# Reading an antibody interface on a RelE/ParE family toxin

The starting design is an antibody Fv, modelled with both variable domains resting on a bacterial RelE/ParE family toxin from a type II toxin-antitoxin system.

Starting design: VH: EVQLVESGGGLIQPGGSLRLSCAASGLTFSKSGMSWVRQAPGKGLEWVSVIEPKGKTGYADSVKGRFTISRDNSKNTLYLQMNSLRAEDTAVYYCARTLGLFDSWGQGTLVTVSS VL: DIQMTQSPSSLSASVGDRVTITCQASQDINGWLNWYQQKPGKAPKLLIYDDTTLATGVPSRFSGSGSGTDFTFTISSLQPEDIATYYCQQSDSYPFTFGQGTRLEIK

Target: MPFEIILAPEANADLRGIRAFHRAEILGAIDSHLQYAPTNLSRSRIKRLRLIDSPAYRLRVGDYRVYYDVNDDAQTVNILRVIHKGDSARYLGEAGGDA

Structure prediction before any mutation:
Amino acid sequence: MPFEIILAPEANADLRGIRAFHRAEILGAIDSHLQYAPTNLSRSRIKRLRLIDSPAYRLRVGDYRVYYDVNDDAQTVNILRVIHKGDSARYLGEAGGDA
Amino acid sequence: EVQLVESGGGLIQPGGSLRLSCAASGLTFSKSGMSWVRQAPGKGLEWVSVIEPKGKTGYADSVKGRFTISRDNSKNTLYLQMNSLRAEDTAVYYCARTLGLFDSWGQGTLVTVSS
Amino acid sequence: DIQMTQSPSSLSASVGDRVTITCQASQDINGWLNWYQQKPGKAPKLLIYDDTTLATGVPSRFSGSGSGTDFTFTISSLQPEDIATYYCQQSDSYPFTFGQGTRLEIK
């Protein structure tokens, strides 16, 4: 019962700005970790973000963070953004309502 | 920029009640988790309570049943209702925006519980 | 509840020294560890989140590392303006908990 992985336009744009080696690593991790168990919280890989409405989850891939929501009814994973770790606080601030 | 301003602190007798307020600006308030964090004079930081954007709440064991966190998104205001106050509740109370980390803090309001 | 234990409780060091503060969690916190600086009379300031990531505008002399339950905060070359109390904090699960703090002074 694999989930369908859907990349938002913003996430596609993020990936296009990332070097090909890192982009391939990120896409591989999305496929391997999010197709079957996108809500299985791992110790250092997947975290649930309870303190913002969306995104609800984060996947760590090296120095990158993949932010996504999961729709269990539709069996989809919606990849919203792919953010370098140094920009994560700014992105999370925006998701939490920063102007 | 996010700004948080606490108010409502003061001197109260043991067993009394007090309501703290935190006015927020510079953000879409309803999208953020918010916490109260306190610091007794000369002591360390203690997390008191959180309210998530969707309304779920959490409390430190030391305040459960006595304190109630709430928010009014139409007023961009966070509240802490403190009942059955004790001397050990004496502290500076900070309001903090919470995204899994406390990235914005108010300047604090002092609550003193003394007879 | 997850207890956070900092060491040392206080320390004194000279300008230019390497300073190390440790933080131990009572259970694995999955790298959800933050570090704060608090100067007297001021609110705390976030320095490091997610164990190793510097907050915006924080000087590169500050760093964090660790794994599992054991975390380290380092100032590579102590500056006079670094006089403060430092706190670790876990954000893995409620209740969120802080270490008891480490007061840092300049000799």

Antibody residues carry H: for the heavy chain or L: for the light chain and are numbered sequentially along each. Target residues have no prefix. All structures and binding effects here are computed, not measured, and may be mistaken.

The heavy chain covers the target loop around Leu51 and reaches the tail at Gly96, Gly97 and Asp98. The light chain faces a basic surface that includes Arg43, Lys47 and Arg58, while its framework leans on the helix bearing Ala89. This design is our first running best.

## The basic surface and the heavy-chain loops

What does a longer acid in CDR-L2 do, as in L:Asp50Glu?

Result: The rank is essentially unchanged, so the running best stays. Aspartate forms a salt bridge with Arg58, and glutamate reaches Arg65 as well. Meanwhile H:Asp103 comes close to the like-charged Asp98, which may offset the added attraction.

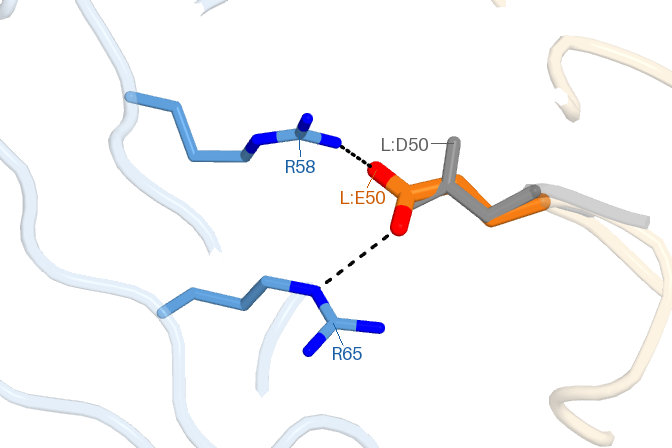
L:Asp50Glu beside Arg58 and Arg65, with the old side chain gray, the new one orange and target residues blue. Here and below, any dashes link polar atoms that lie close in one sampled model; the discussion ignores those that don't recur across predictions.

How does the interface take a pair of aromatic rings, H:Thr98Tyr + L:Asn30Tyr?

Result: This design ranks far lower. H:Thr98 originally sits against Leu51 and L:Asn30 against Arg43, but the mutant cannot be placed reliably on the target. Crowding is plausible, though we cannot tell which tyrosine is responsible.

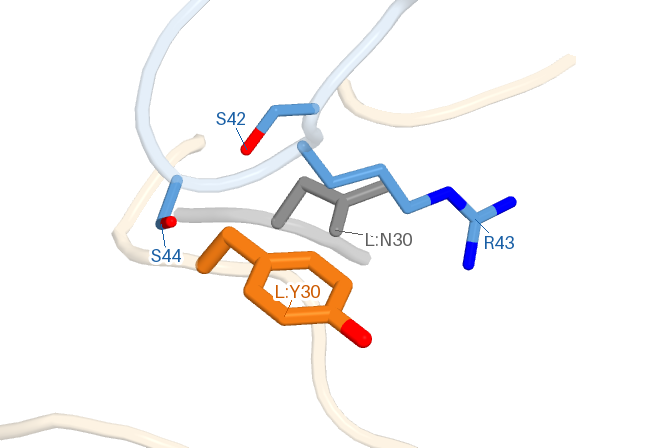
L:Asn30Tyr with target Ser42, Arg43 and Ser44.

What happens when H:Pro53Gly removes the ring in CDR-H2?

Result: The mutation is predicted to impair binding severely. Proline nestles against Leu51 and Ile52, whereas glycine yields no trustworthy complex. Losing both a nonpolar surface and a restraint on the backbone probably loosens the loop's fit.

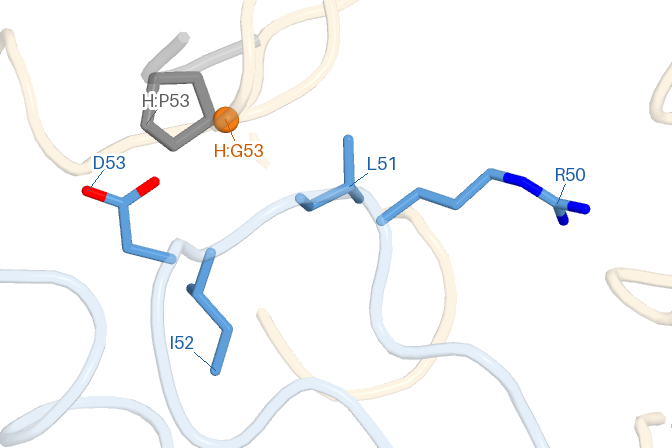
H:Pro53Gly with the target loop from Arg50 to Asp53.

Can an uncharged chain of similar length serve in CDR-H1, with H:Lys31Met?

Result: It ranks much lower. Lysine lies along Gly96 and Gly97, and with methionine the antibody's placement becomes uncertain. The lysine has no salt bridge to the target, so its contacts do not explain so large a loss.

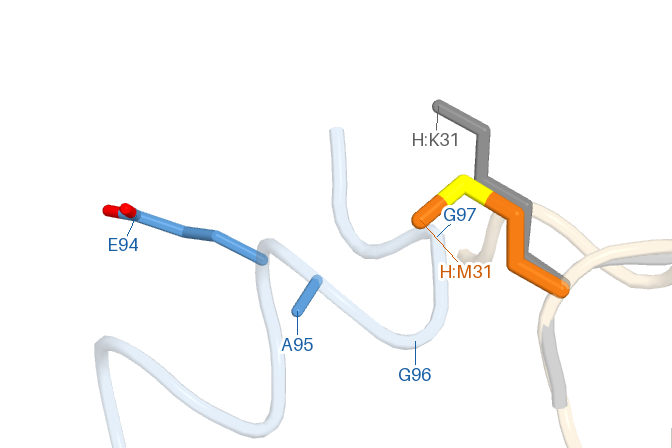
H:Lys31Met laid onto the earlier design's pose, near Glu94, Ala95, Gly96 and Gly97.

What about lengthening the amide in CDR-L1 through L:Asn30Gln?

Result: Predicted binding hardly moves. Asparagine rests against Arg43, while glutamine only brushes Arg43 and Ser44. Close packing here seems dispensable in this design.

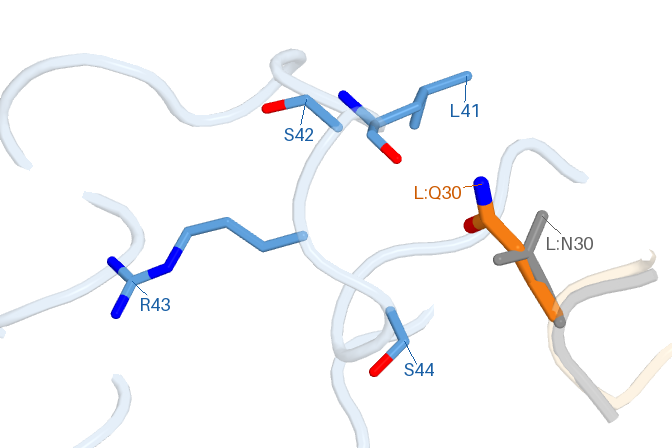
L:Asn30Gln with the target stretch from Leu41 to Ser44.

## The base of CDR-H3 and the target's tail

Can one positive residue replace another, as in H:Arg97Lys?

Result: The design ranks far below the running best. Arginine forms a salt bridge with Asp98 and a hydrogen bond to the Gly96 backbone; lysine gives no dependable arrangement. Charge alone appears insufficient, perhaps because arginine's broad guanidinium group can engage both partners at once.

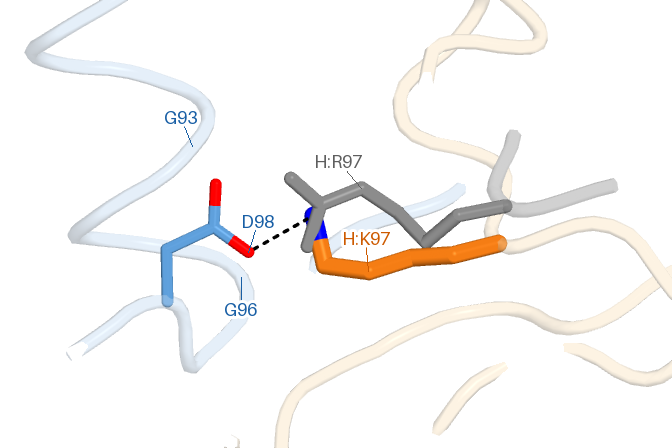
H:Arg97Lys with target Gly93, Gly96 and Asp98.

How does an aromatic hydrogen-bond donor fare there, with H:Arg97Tyr?

Result: This too is predicted to impair binding greatly. No convincing complex emerges. Tyrosine could in principle donate a bond to Gly96, but it has a different shape and no positive charge for Asp98.

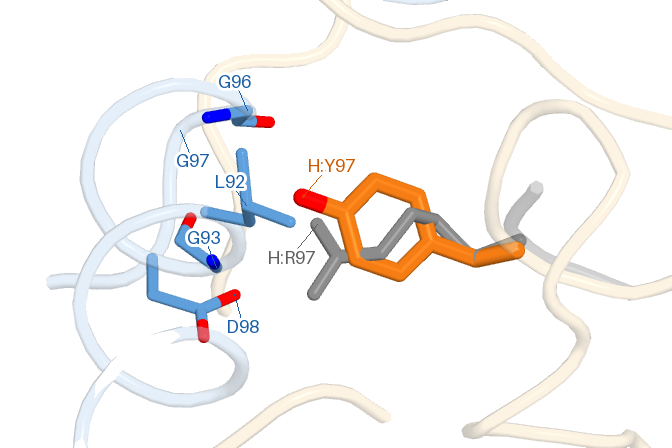
H:Arg97Tyr laid onto the earlier design's pose, near Leu92, Gly96, Gly97 and Asp98.

And if H:Arg97Asp reverses the charge?

Result: Again the rank is far lower, and the binding geometry is unresolved. Aspartate is short, cannot donate arginine's hydrogen bond and would tend to repel Asp98. Together, these substitutions suggest that reach, charge and bonding geometry all matter.

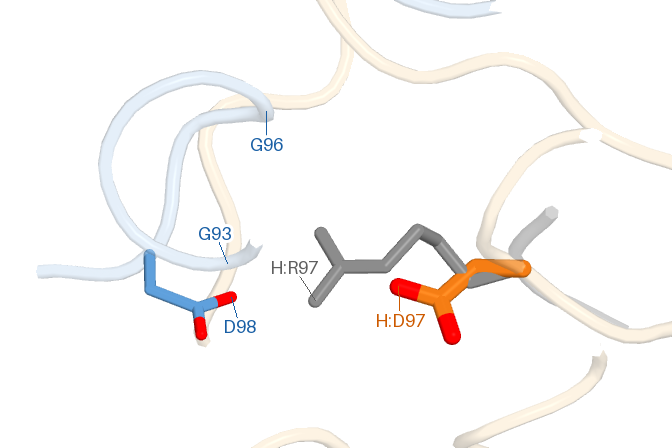
H:Arg97Asp laid onto the earlier design's pose, near Gly93, Gly96 and Asp98.

## CDR-L1 and the Arg43 loop

What follows when L:Asp28Gly removes an acidic side chain?

Result: The design ranks about level. Aspartate lies against Arg43 and pairs with its charge, while glycine keeps no lasting contact. This salt bridge apparently adds little, as can happen when water competes for the charged groups.

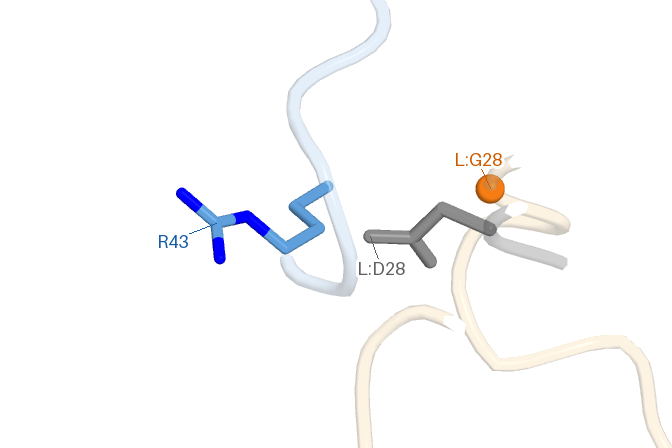
L:Asp28Gly with target Arg43.

One position along, what does L:Ile29Tyr do?

Result: It is predicted to improve binding, and this design becomes the running best. Isoleucine has no consistent contact with the target, but tyrosine lies against Arg43. L:Asn30 also settles onto Leu41 and Ser42, and the L:Gly31 backbone hydrogen-bonds to Arg43. Aromatic rings suit arginine's flat, charged end, although the gain may also reflect a reseating of the whole loop.

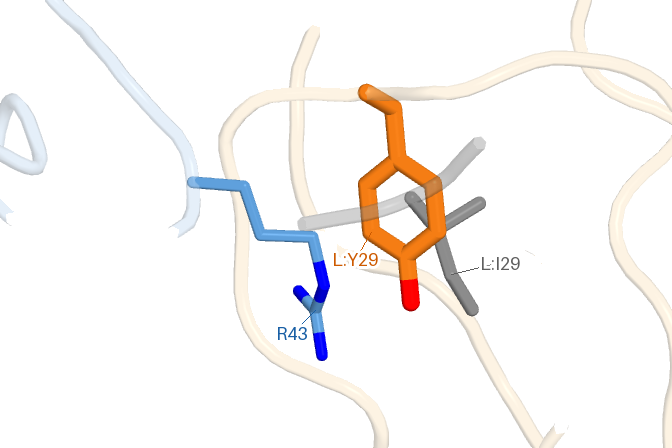
L:Ile29Tyr with target Arg43.

## The Leu51 loop and the helix

With L:Tyr29 carried forward, what comes of the larger side chains in H:Gly33Trp + H:Val50Leu?

Result: The pair ranks far lower. Beforehand, H:Gly33 shares a backbone-to-backbone hydrogen bond with Leu51, which H:Val50 just grazes. Afterwards, no reliable placement is found. Tryptophan may obstruct that close approach, but its effect is not separated from leucine's.

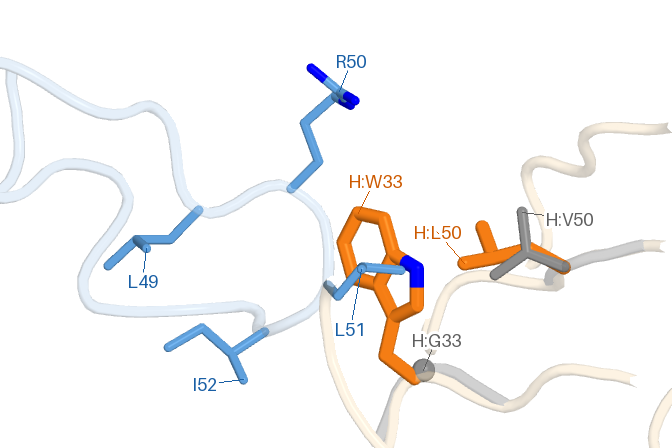
H:Gly33Trp + H:Val50Leu laid onto the earlier design's pose, near Leu49, Arg50, Leu51 and Ile52.

What is a framework hydroxyl worth, judging by L:Tyr49Phe?

Result: There is little change in rank. Tyrosine touches Ala89 and hydrogen-bonds to the backbone of Lys85 and Ala89. Phenylalanine gives up those bonds and lies against Ser88 and Ala89. Elsewhere, H:Glu52 shifts from Arg50 to Leu51, L:Trp32 meets Leu49, and the L:Asp50 backbone bonds to Arg60. The hydroxyl may contribute little, or these adjustments may compensate.

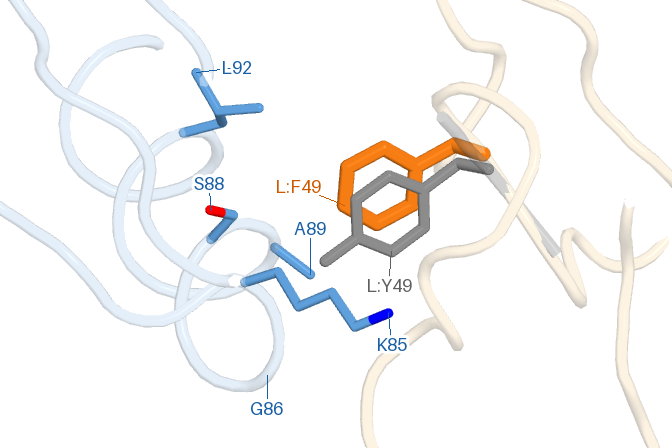
L:Tyr49Phe with target Lys85, Ser88, Ala89 and Leu92.

How do an added methyl group and an added acid fare in H:Gly33Ala + L:Ser93Glu?

Result: Together they are predicted to impair binding. Alanine touches Leu51 but loses glycine's backbone hydrogen bond. H:Pro53 also slips off Leu51 and H:Lys31 off Gly96. Glutamate, like the serine it replaces, merely skims Arg50. That makes alanine the likelier cause, though this design does not isolate it.

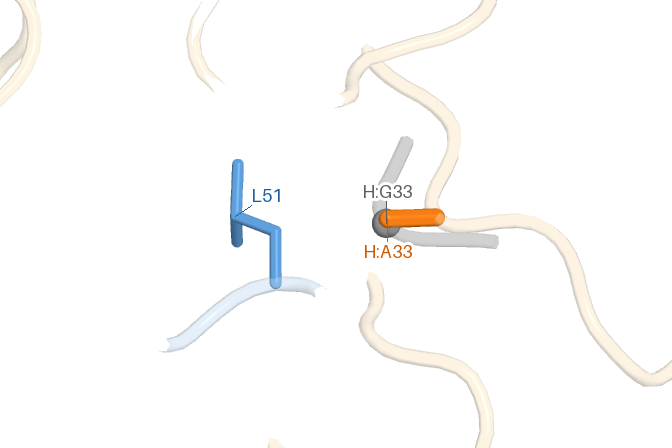
H:Gly33Ala with target Leu51.

## Light-chain charges and the basic surface

What happens when L:Asp50Gln exchanges an acid for an amide?

Result: The design ranks lower. In the running best, aspartate forms salt bridges with Arg58, Arg60 and Arg65, whereas glutamine only brushes Ser88. CDR-L1 also loses contacts with Arg43 and Leu41. Since the similarly sized glutamate is tolerated in the starting design, the missing charge is the probable explanation.

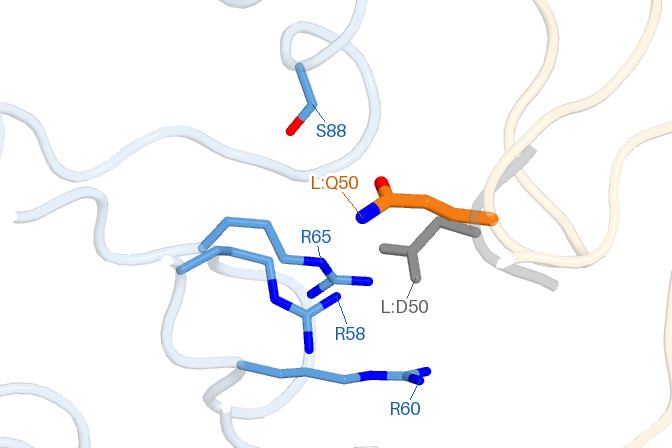
L:Asp50Gln with target Arg58, Arg60, Arg65 and Ser88.

What does an extra negative charge bring, with L:Gly31Glu?

Result: Predicted binding stays about the same, and glycine is retained. Its backbone bond to Arg43 gives way to glancing contacts between glutamate and Ser42, Arg43 and Lys47. L:Tyr29 and L:Asn30 lose packing, while L:Asp28 gains a salt bridge with Arg43. The loop seems to have alternative ways of meeting this surface.

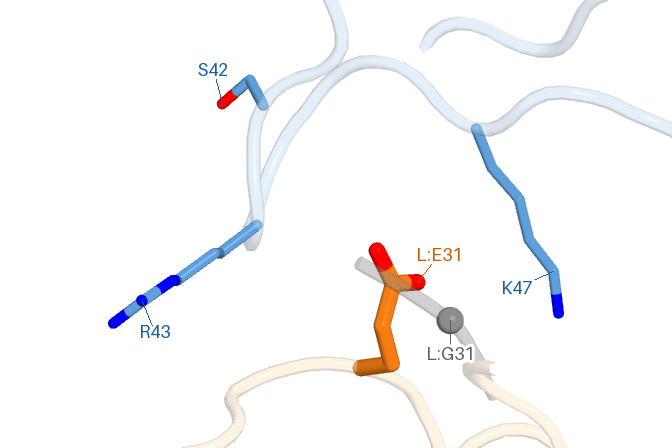
L:Gly31Glu with target Ser42, Arg43 and Lys47.

## Around Leu92 and Leu49

How does the target respond to the larger aromatic surfaces of H:Leu101Phe + L:Tyr49Trp?

Result: This design ranks higher, and both mutations enter the running best. Tryptophan trades tyrosine's hydrogen bonds for broader packing across Ser88, Ala89 and Leu92. H:Phe101 lightly touches Leu92, where leucine has no stable contact, and L:Trp32 moves from Leu92 to Leu49. Fuller coverage of the helix is a reasonable explanation, but neither mutation can be credited alone.

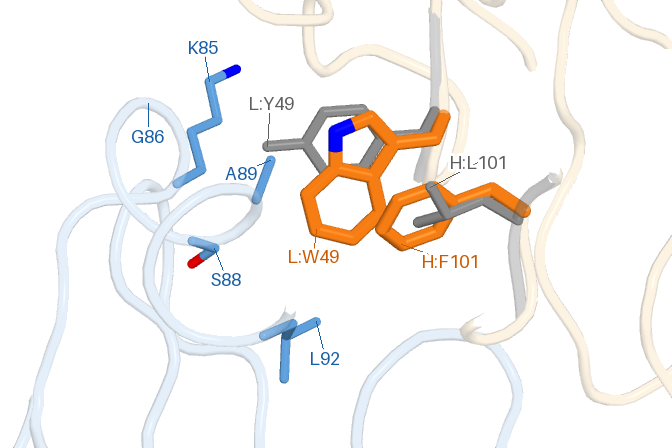
H:Leu101Phe + L:Tyr49Trp with target Lys85, Ser88, Ala89 and Leu92.

What does a branched side chain do in CDR-H3, with H:Gly100Val?

Result: Valine is predicted to improve binding and is carried forward. Glycine only grazes Leu51, while valine rests against Leu49. H:Val50 closes onto Leu51, and L:Trp32 hydrogen-bonds to the Arg48 backbone. Lys47 exchanges its backbone partner, L:Ser91, for L:Gly31. Valine probably fills a nonpolar gap and helps its neighbours settle.

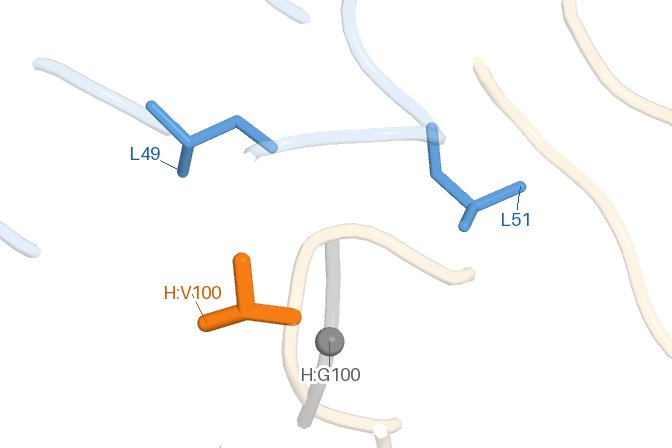
H:Gly100Val with target Leu49 and Leu51.

## The whole interface

The best design overall combines H:Gly100Val + H:Leu101Phe + L:Ile29Tyr + L:Tyr49Trp. It ranks far higher than the start, and its interface is predicted with confidence.

Final design: VH: EVQLVESGGGLIQPGGSLRLSCAASGLTFSKSGMSWVRQAPGKGLEWVSVIEPKGKTGYADSVKGRFTISRDNSKNTLYLQMNSLRAEDTAVYYCARTLVFFDSWGQGTLVTVSS VL: DIQMTQSPSSLSASVGDRVTITCQASQDYNGWLNWYQQKPGKAPKLLIWDDTTLATGVPSRFSGSGSGTDFTFTISSLQPEDIATYYCQQSDSYPFTFGQGTRLEIK

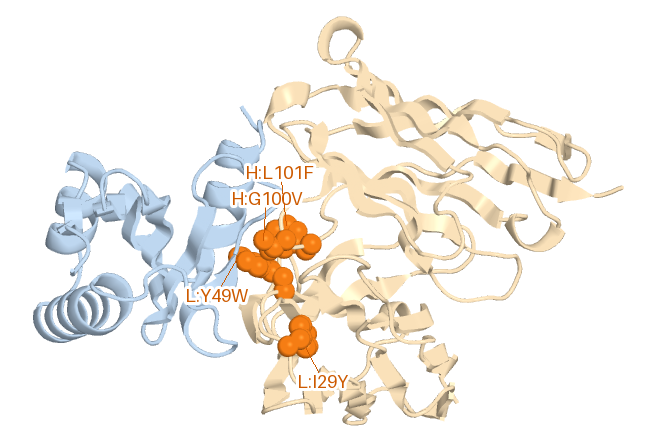
The final complex, with the target pale blue, the antibody pale orange and side chains that differ from the start as orange spheres.

What, then, does this target want? On the heavy chain, the predictions favor arginine at H:97 for Gly96 and Asp98, lysine at H:31 along the tail, and proline at H:53 against Leu51. They also favor a compact nonpolar side chain at H:100 against Leu49. Glycine at H:33 and threonine at H:98 look worth preserving beside Leu51, although that evidence comes from paired mutations.

On the light chain, they favor an acid at L:50 facing the arginine cluster and tyrosine at L:29 beside Arg43. Against the helix, they favor tryptophan at L:49 together with phenylalanine at H:101. The changes tried singly at L:28, L:30 and L:31 make little predicted difference.

The predictions argue against replacing H:Arg97, H:Lys31 or H:Pro53, neutralizing L:Asp50, or crowding the backbone contact with Leu51.